# Nanobody substitutions against a Fictibacillus cytosolic protein

The surface this nanobody covers is almost entirely helical, with glutamines and charged residues set among alanines and leucines. It belongs to the target, a cytosolic protein from Fictibacillus, or possibly one domain of it.

Target sequence: MDDQHLYTQALESVENARKAIEDAQGSNNPSEFQQAKQLLEQAHERVQQMRQTDGLSETQAQKLFHAHEHLRHLQETTNAIEATRYE

Starting nanobody (VHH) sequence: EVQLLESGGGLVQPGGSLRLSCAASGFTLRYYYMSWVRQAPGKGPEWVSGIWGSTGTTYYADSVKGRFTISRDNSKNTLYLQMNSLRAEDTAVYYCARSPGGFNVREFDYRGQGTLVTVSS

The predicted pose of the binder on its target:
Amino acid sequence: MDDQHLYTQALESVENARKAIEDAQGSNNPSEFQQAKQLLEQAHERVQQMRQTDGLSETQAQKLFHAHEHLRHLQETTNAIEATRYE
Amino acid sequence: EVQLLESGGGLVQPGGSLRLSCAASGFTLRYYYMSWVRQAPGKGPEWVSGIWGSTGTTYYADSVKGRFTISRDNSKNTLYLQMNSLRAEDTAVYYCARSPGGFNVREFDYRGQGTLVTVSS
């Protein structure tokens, strides 16, 4: 698979996870929230995999760094919601 | 139990159109990456198109761009493939497939039984 394709997929997985968490939170459904958390875990793995890839441009590396930071913040928020709302 | 049920296949003339459906049960389609994969007689599986369930962002193989449109209706838990300008080489069994995070065919964890599309004069 093309490295540019994998790079684009990694970035899109973050936005999809963000929207999935938002949708699941609005539904107030614990099962859907767990499914959305699974997407967040997959997004983290995809971004981490891409950040370890040789041959990234400076622009690509910067976008992946920002994506990683967005995931970290989303993870912290998601953990806080889970701890106060479902546990 | 996860189930995927494809329908809408049939015999159609070149240049014609078909709309495939994939009814999902046992999971919420919104939280998955969904794909159409086809397999022509005597050939290996070929990824056709995919869609992120939450964002709705779509992807297409070069061989079908501009002719096929993937979509989903999260309220009906159903995936669709609108196929226009069909060609003989589109003849295949079409499967819908689920993935938690990507469209590598080895990462799909479920697929349906398929629906046959035959494009012939």
């Amino acid at each position: 698979m093309d490295d540019q394709h994998l790079y684009t997929q990694a970035l899109e997985s973050v936005e999809n996870a963000r929207k999935a968490i938002e949708d699941a939170q609005g539904s107030n459904n614990p099962s859907e929230f767990q499914q959305a958390k699974q997407l967040l875990e997959q997004a983290h793995e995809r971004v981490q995999q891409m950040r370890q890839t040789d041959g990234l441009s400076e622009t690509q590396a910067q976008k992946l760094f920002h994506a990683h930071e967005h995931l970290r913040h989303l993870q912290e928020t998601t953990n806080a919601i889970e701890a106060t709302r479902y546990e | 139990e996860v189930q995927l049920l494809e329908s809408g296949g049939g015999l159609v003339q070149p240049g014609g159109s078909l709309r495939l459906s994939c009814a999902a049960s046992g999971f919420t389609l919104r939280y998955y990456y969904m794909s159409w994969v086809r397999q022509a007689p005597g050939k290996g599986p070929e990824w056709v198109s995919g869609i992120w369930g939450s964002t709705g962002t779509t992807y297409y193989a070069d061989s079908v761009k501009g002719r096929f449109t993937i979509s989903r209706d999260n309220s009906k838990n159903t995936l669709y493939l609108q196929m226009n300008s069909l060609r003989a080489e589109d003849t295949a069994v079409y499967y819908c497939a689920r993935s938690p995070g990507g469209f590598n065919v080895r990462e799909f964890d479920y697929r349906g039984q398929g629906t046959l599309v035959t494009v012939s004069s």

Every structure and every change in binding described here is predicted; none is measured. Numbering runs sequentially along each chain and follows no antibody scheme. Each step alters the template, the best design so far, in its binding loops, CDR1, CDR2 or CDR3. Target residues are marked as such, and all others belong to the binder.

1. What does Y31F/Y32F, which removes two neighboring hydroxyls from CDR1, do to the starting design? Computed binding goes up, and the variant becomes the template. Y31 lies against target A20, A24, E32, Q35, A36 and L39 and hydrogen-bonds to that glutamate. F31 gives up the bond and keeps the packing with target A20, E32 and Q35, while position 32 only grazes target Q35 before and after. Plain rings may suit this partly nonpolar patch, but the contacts do not explain the gain, and neither substitution can be credited alone.

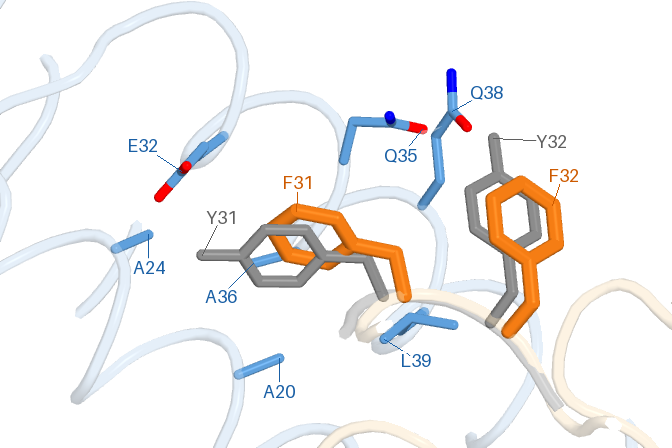
Y31F/Y32F near target A20, E32, Q35 and L39, with old side chains in gray, new ones in orange and target residues in blue. Here and below, any dashes link polar atoms that lie close in one sampled model; the text follows the consensus of the predictions, so the two can differ.

2. How does the template respond to L29F/T55S, in CDR1 and CDR2? Computed binding goes up sharply, and both substitutions are carried forward. Position 29 has no lasting target contact in either form. S55 keeps threonine's hydrogen bond to target E12 but sheds its packing on target E15 and N16 and its backbone bond to the latter; S54 also leaves target A20. Meanwhile T28 gains packing on target E32 and hydrogen bonds to target Q35. F29 may reshape CDR1 in T28's favor, though the two substitutions are not separated.

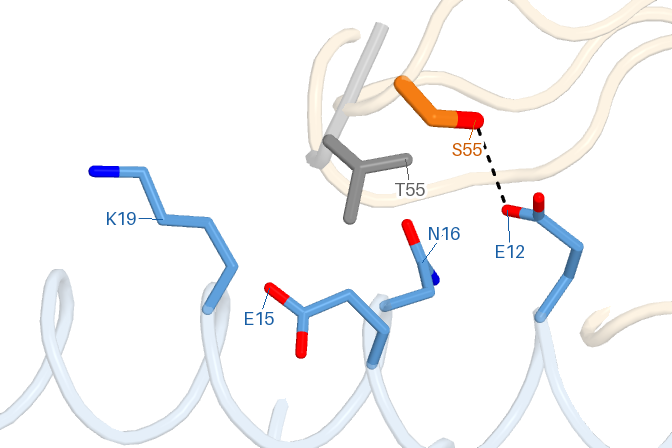
T55S beside target E12, E15, N16 and K19.

3. What happens with T28K/F103G, which adds a charge to CDR1 and takes a ring from CDR3? Computed binding goes down steeply, so the template stays. T28 holds target E32 and Q35, and F103 rests on target M1, H5 and Q9. The variant cannot be placed reliably, so its contacts are unknown; disturbing either end of the interface could be responsible.

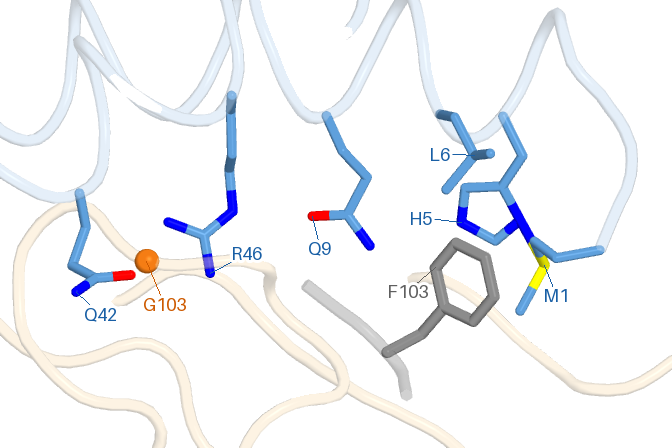
F103G laid onto the template's pose, near target M1, H5, Q9 and R46.

4. Which way does F32H/S99R, in CDR1 and CDR3, move computed binding? It goes down a long way, and the pair is dropped. In the current template F32 packs against target Q35 and L39, while S99 just brushes target R46. No trustworthy complex emerges for the variant. Histidine may be too polar for the leucine, or the new arginine may repel the target's.

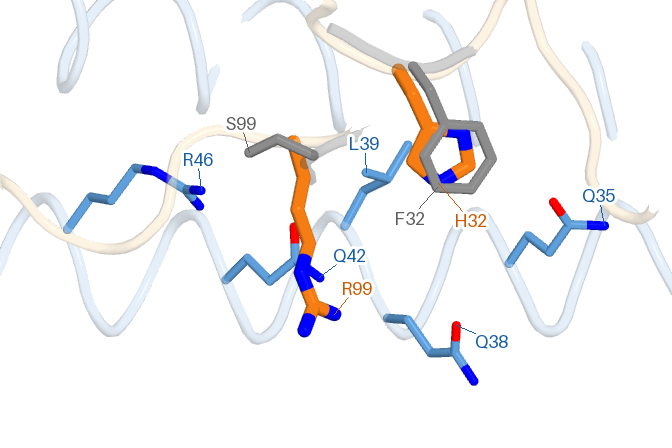
F32H/S99R with target Q35, Q38, L39, Q42 and R46.

5. What follows from R30N alone, in CDR1? Computed binding goes down heavily, and R30 is retained. The arginine forms salt bridges with target D23 and E32. Asparagine is shorter and neutral, so losing those bridges is the likely cause, although the variant's position on the target is uncertain.

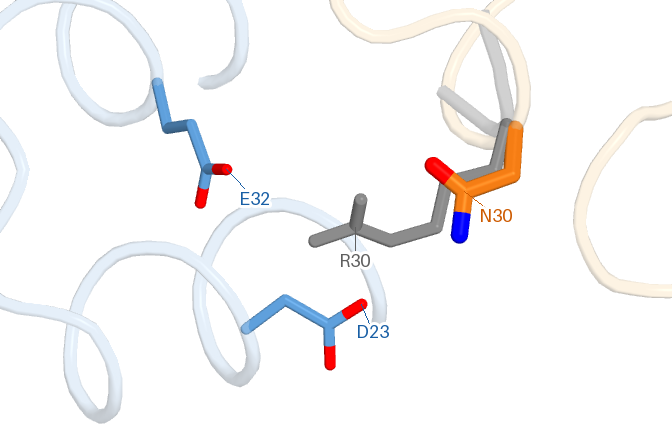
R30N laid onto the template's pose, with target D23 and E32.

6. How does F27S/Y59L, replacing an aromatic residue in both CDR1 and CDR2, compare? Computed binding goes down by a wide margin, leaving the template unchanged. S27 loses phenylalanine's faint contact with target Q35. Y59 lies on target H5, T8 and Q9, whereas L59 meets target E12 instead. The binder shifts, and T28 lets go of target E32 and Q35. Either ring could be helping to set the binder's orientation.

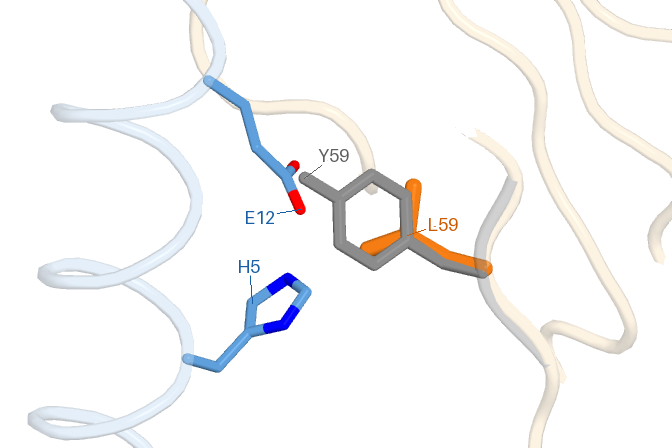
Y59L with target H5 and E12, the old binder laid onto the new pose.

7. Suppose one ring is removed and another enlarged, as in F31G/Y59W: what results? Computed binding goes down greatly, and neither substitution is kept. The template's F31 now covers target A20, D23, E32, Q35 and L39 and makes a backbone hydrogen bond to target N16. Glycine cannot fill that space, and tryptophan might crowd Y59's site at target H5, T8 and Q9. Without a dependable model of the variant, both explanations remain open.

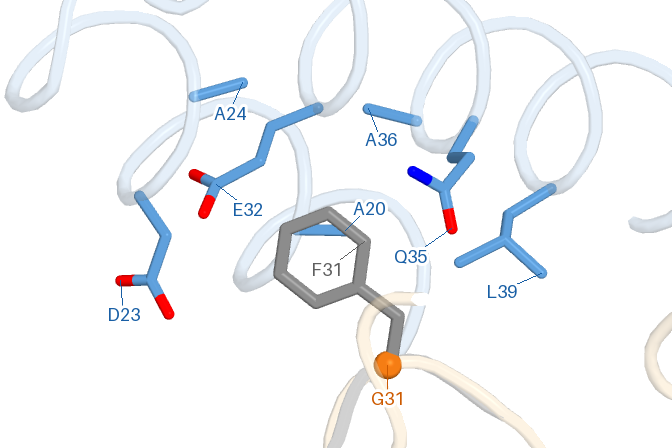
F31G laid onto the template's pose, among target A20, D23, E32, Q35 and L39.

8. What is the effect of W52D in CDR2? Computed binding goes down sharply, so tryptophan stays. W52 spreads over target Q9, E12, S13 and N16 and hydrogen-bonds to the glutamine. D52 bonds to target N16 but loses that packing and brings a negative charge close to target E12. Other contacts vanish too: F31's backbone bond to target N16, Y33's bond to target Q9 and Y59's packing on target T8. Lost surface and repulsion probably both contribute.

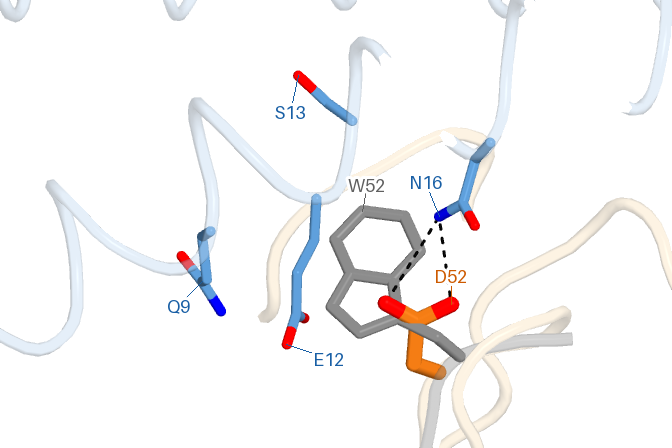
W52D with target Q9, E12, S13 and N16.

9. Where does F27N, in CDR1, take computed binding? It goes far down, and the template stands. F27 scarcely reaches target Q35, so direct contact does not explain the loss, and the variant has no reliable placement. The ring may support the shape of CDR1, which would also fit step 6.

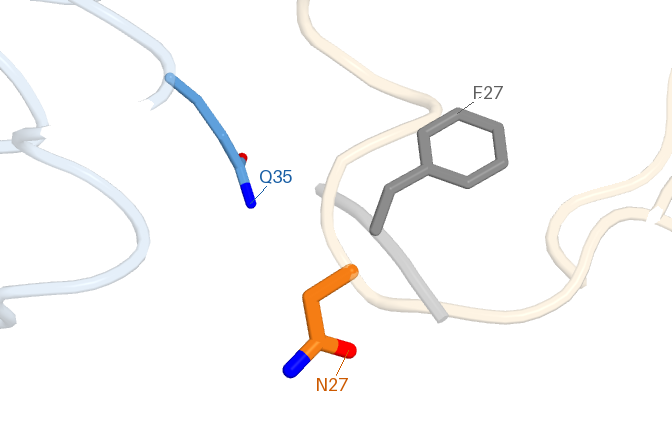
F27N near target Q35.

10. What about F31L, which exchanges one nonpolar CDR1 side chain for another? Computed binding goes down steeply, and F31 remains. Leucine preserves the backbone bond to target N16 and the packing on target A20, but loses target D23, E32, Q35 and L39. This suggests that the patch needs the breadth of a ring as well as nonpolar character.

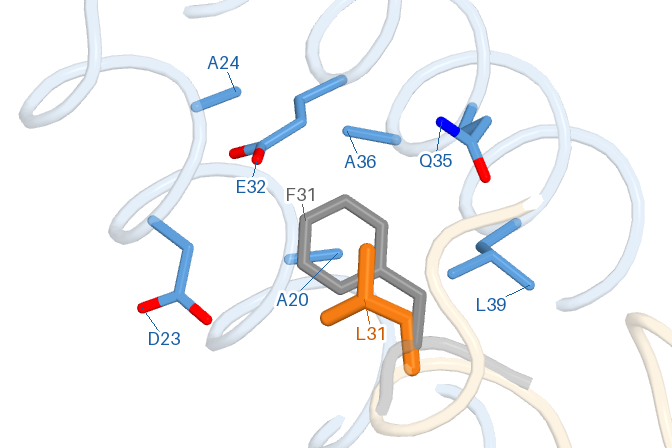
F31L among target A20, D23, E32, Q35 and L39.

11. How does a long, positive side chain fare at the same place, in F31R? Computed binding goes down by a large amount, and the variant is set aside. Target D23 and E32 might seem natural partners for arginine, but F31 also covers target A20 and L39, where burying a charge would be costly. That is an inference, since the prediction settles on no clear complex.

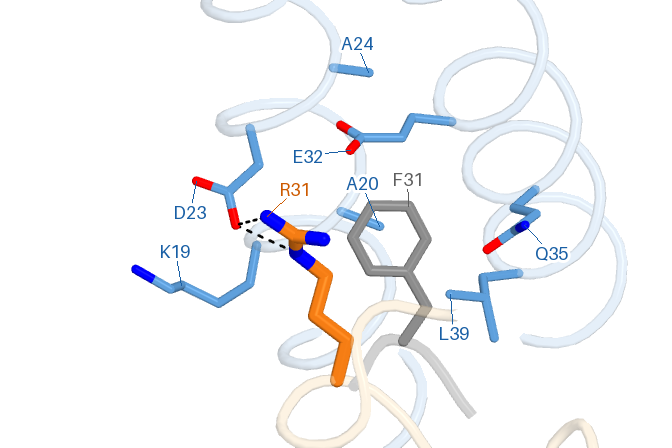
F31R with target K19, A20, D23, E32 and L39.

12. What comes of S55A/R98P, in CDR2 and CDR3? Computed binding goes down greatly, and the template is unaltered. Alanine lacks the hydroxyl that S55 can offer target E12. R98 only skims target Q38, but proline there could distort the base of CDR3. The variant's docking is too uncertain to distinguish these causes.

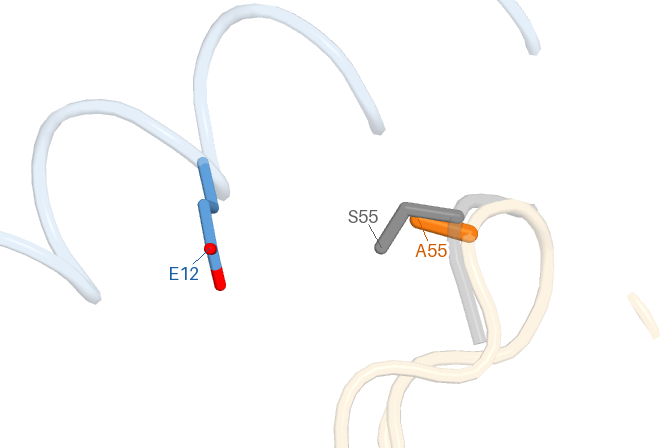
S55A beside target E12.

13. What if F31K/S54E puts a positive charge in CDR1 and a negative one in CDR2? Computed binding goes down heavily, and both are discarded. S54 rests against target K19, which glutamate could in principle pair with, but there is no credible pose to show it. Losing F31's broad packing is a plausible cause, given steps 10 and 11, although S54E may share the blame.

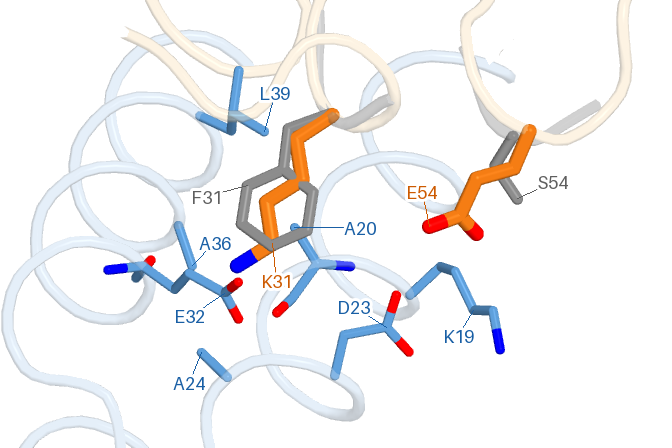
F31K/S54E laid onto the template's pose, with target K19, A20, D23, E32 and L39.

14. How does F32Y/G102E, with a hydroxyl back in CDR1 and an acid in CDR3, turn out? Computed binding goes down a long way, so the template holds. Y32 loses phenylalanine's packing on target Q35 and L39. G102 lies at the fringe of target Q9 and R46, whereas E102 bonds to target N16 and touches target L39 in a shifted pose. F31, S54 and S55 pick up contacts, but T28 and F31 lose their backbone bonds to target Q35 and N16, respectively. The new contacts apparently do not repay the displacement.

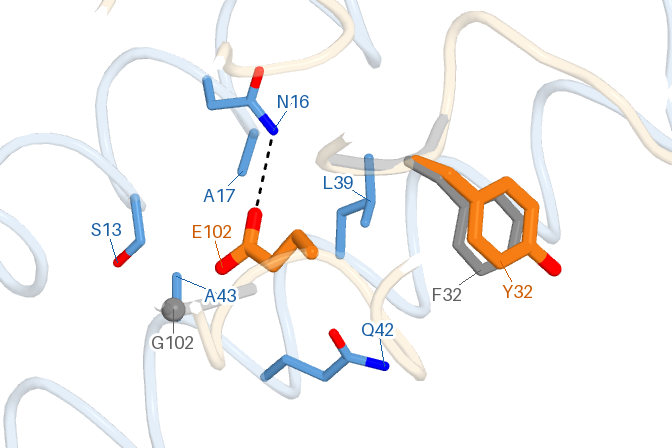
F32Y/G102E with target S13, N16, L39 and Q42, the old binder laid onto the new pose.

15. What does G101P/F103G do within CDR3? It sends computed binding far down and is not adopted. G101 makes a backbone hydrogen bond to target R46, and F103 covers target M1, H5 and Q9. Proline restricts the backbone while glycine loosens it and removes the ring, so the loop may change shape. No firm pose is available to confirm this.

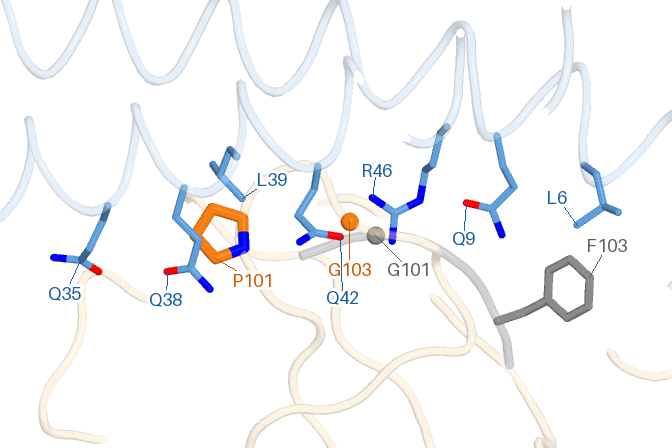
G101P/F103G laid onto the template's pose, with target L6, Q9, Q42 and R46.

16. And S54D on its own, in CDR2? Computed binding goes down, though less drastically, and serine is kept. D54 still packs against target K19 and adds a salt bridge to it. Around target E12, W52, T57 and Y59 gain contacts while S55 loses its bond; T28's packing on target E32 and Y59's on target T8 also disappear. The rearrangement, or the cost of stripping water from aspartate, may outweigh the bridge.

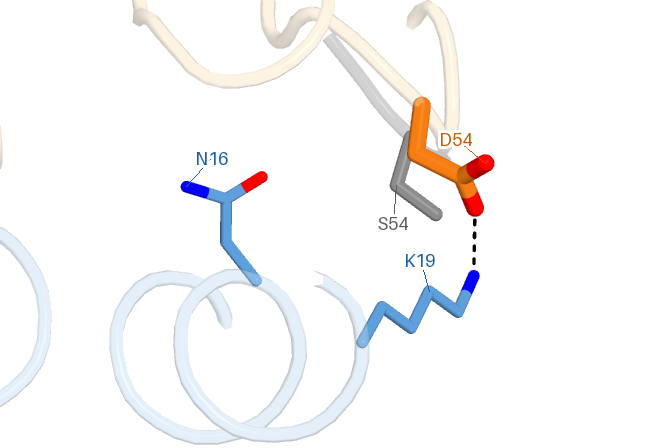
S54D with target N16 and K19.

17. What results when F32V/F103L makes two aromatic positions aliphatic, in CDR1 and CDR3? Computed binding goes down sharply, and the pair is left behind. V32 no longer holds target Q35 and L39, and L103 trades packing on target M1, H5 and Q9 for a backbone bond to target R46. As in step 14, the binder moves, S54 and S55 gain contacts, and T28 and F31 lose their backbone bonds. Both steps replace F32, which hints that it steadies the pose, but neither isolates it.

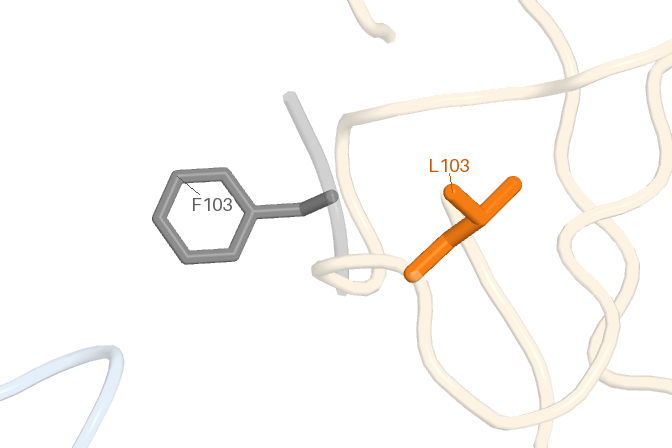
F103L, with the old binder laid onto the new pose.

18. How does the template take F103D, an acid in place of a CDR3 ring? Computed binding goes up, and this variant becomes the template. D103 keeps the packing on target M1 and Q9, hydrogen-bonds to target H5 and Q9, and adds backbone bonds to target Q9 and R46. This largely polar corner appears better served by a small hydrogen-bond acceptor than by a ring that only packs.

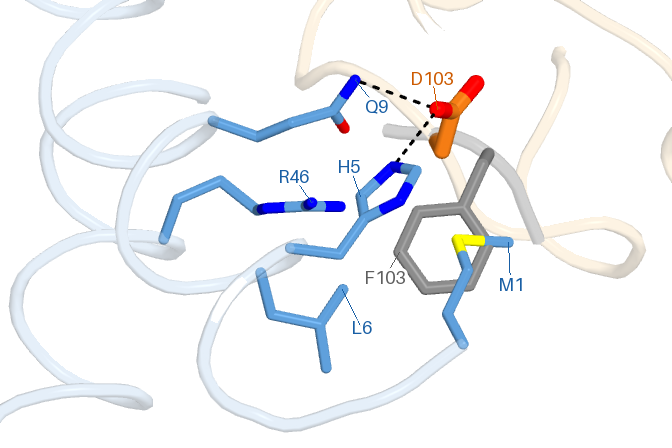
F103D with target M1, H5, L6, Q9 and R46.

19. What does T28K do alone, in CDR1 of this template? Computed binding goes down steeply, so threonine stays. T28 sits against target E32 and holds target Q35 through backbone and side-chain hydrogen bonds. Despite the nearby acid, lysine yields no convincing complex, perhaps because it cannot reproduce that compact fit. T28K could therefore account for the loss in step 3, leaving the effect of F103G unknown.

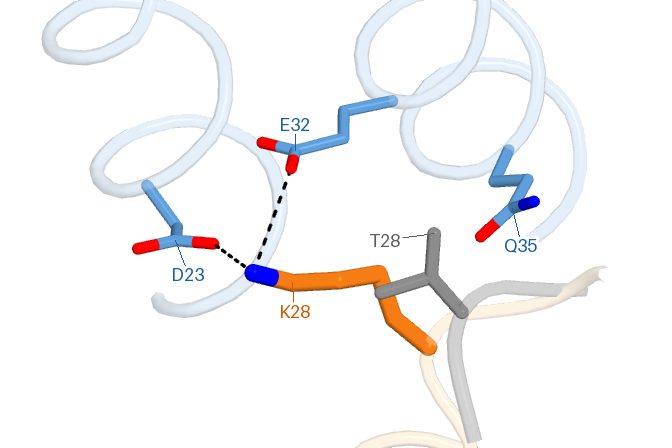
T28K with target D23, E32 and Q35.

The best design overall is that of step 18. It carries L29F/Y31F/Y32F/T55S/F103D, its predicted binding is far better than the start's, and its interface is modelled with confidence.

Final sequence: EVQLLESGGGLVQPGGSLRLSCAASGFTFRFFYMSWVRQAPGKGPEWVSGIWGSSGTTYYADSVKGRFTISRDNSKNTLYLQMNSLRAEDTAVYYCARSPGGDNVREFDYRGQGTLVTVSS

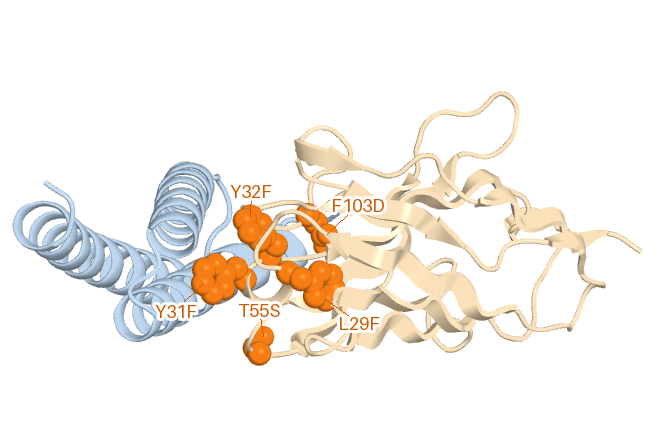
The whole final complex, with the target in pale blue, the binder in pale orange and side chains that differ from the start as orange spheres.

What, then, does this target want from a binder? In CDR1, the predictions favor phenylalanine at 31 across the patch around target A20 and L39, arginine at 30 between target D23 and E32, and a compact hydrogen-bonding threonine at 28 beside target Q35. They also favor keeping F27, perhaps for loop shape. F29 and F32 belong to the best design, but are tested only in pairs.

In CDR2, they favor the broad ring of W52 along target Q9 to N16 and serine at 54 beside target K19, with less direct support for S55 and Y59. In CDR3, they favor aspartate at 103 for target H5 and Q9, with G101 bonding to target R46 through the backbone. Y33, W47, T57, P100 and D109 also contribute modelled contacts but are never varied.

The predictions disfavor a smaller or positively charged residue at 31, lysine at 28, asparagine at 27 or 30, and aspartate at 52 or 54. An opposite charge nearby on the target is not enough reason to add a charge: predicted binding fares best when the new side chain also fits the packing and hydrogen bonds around it.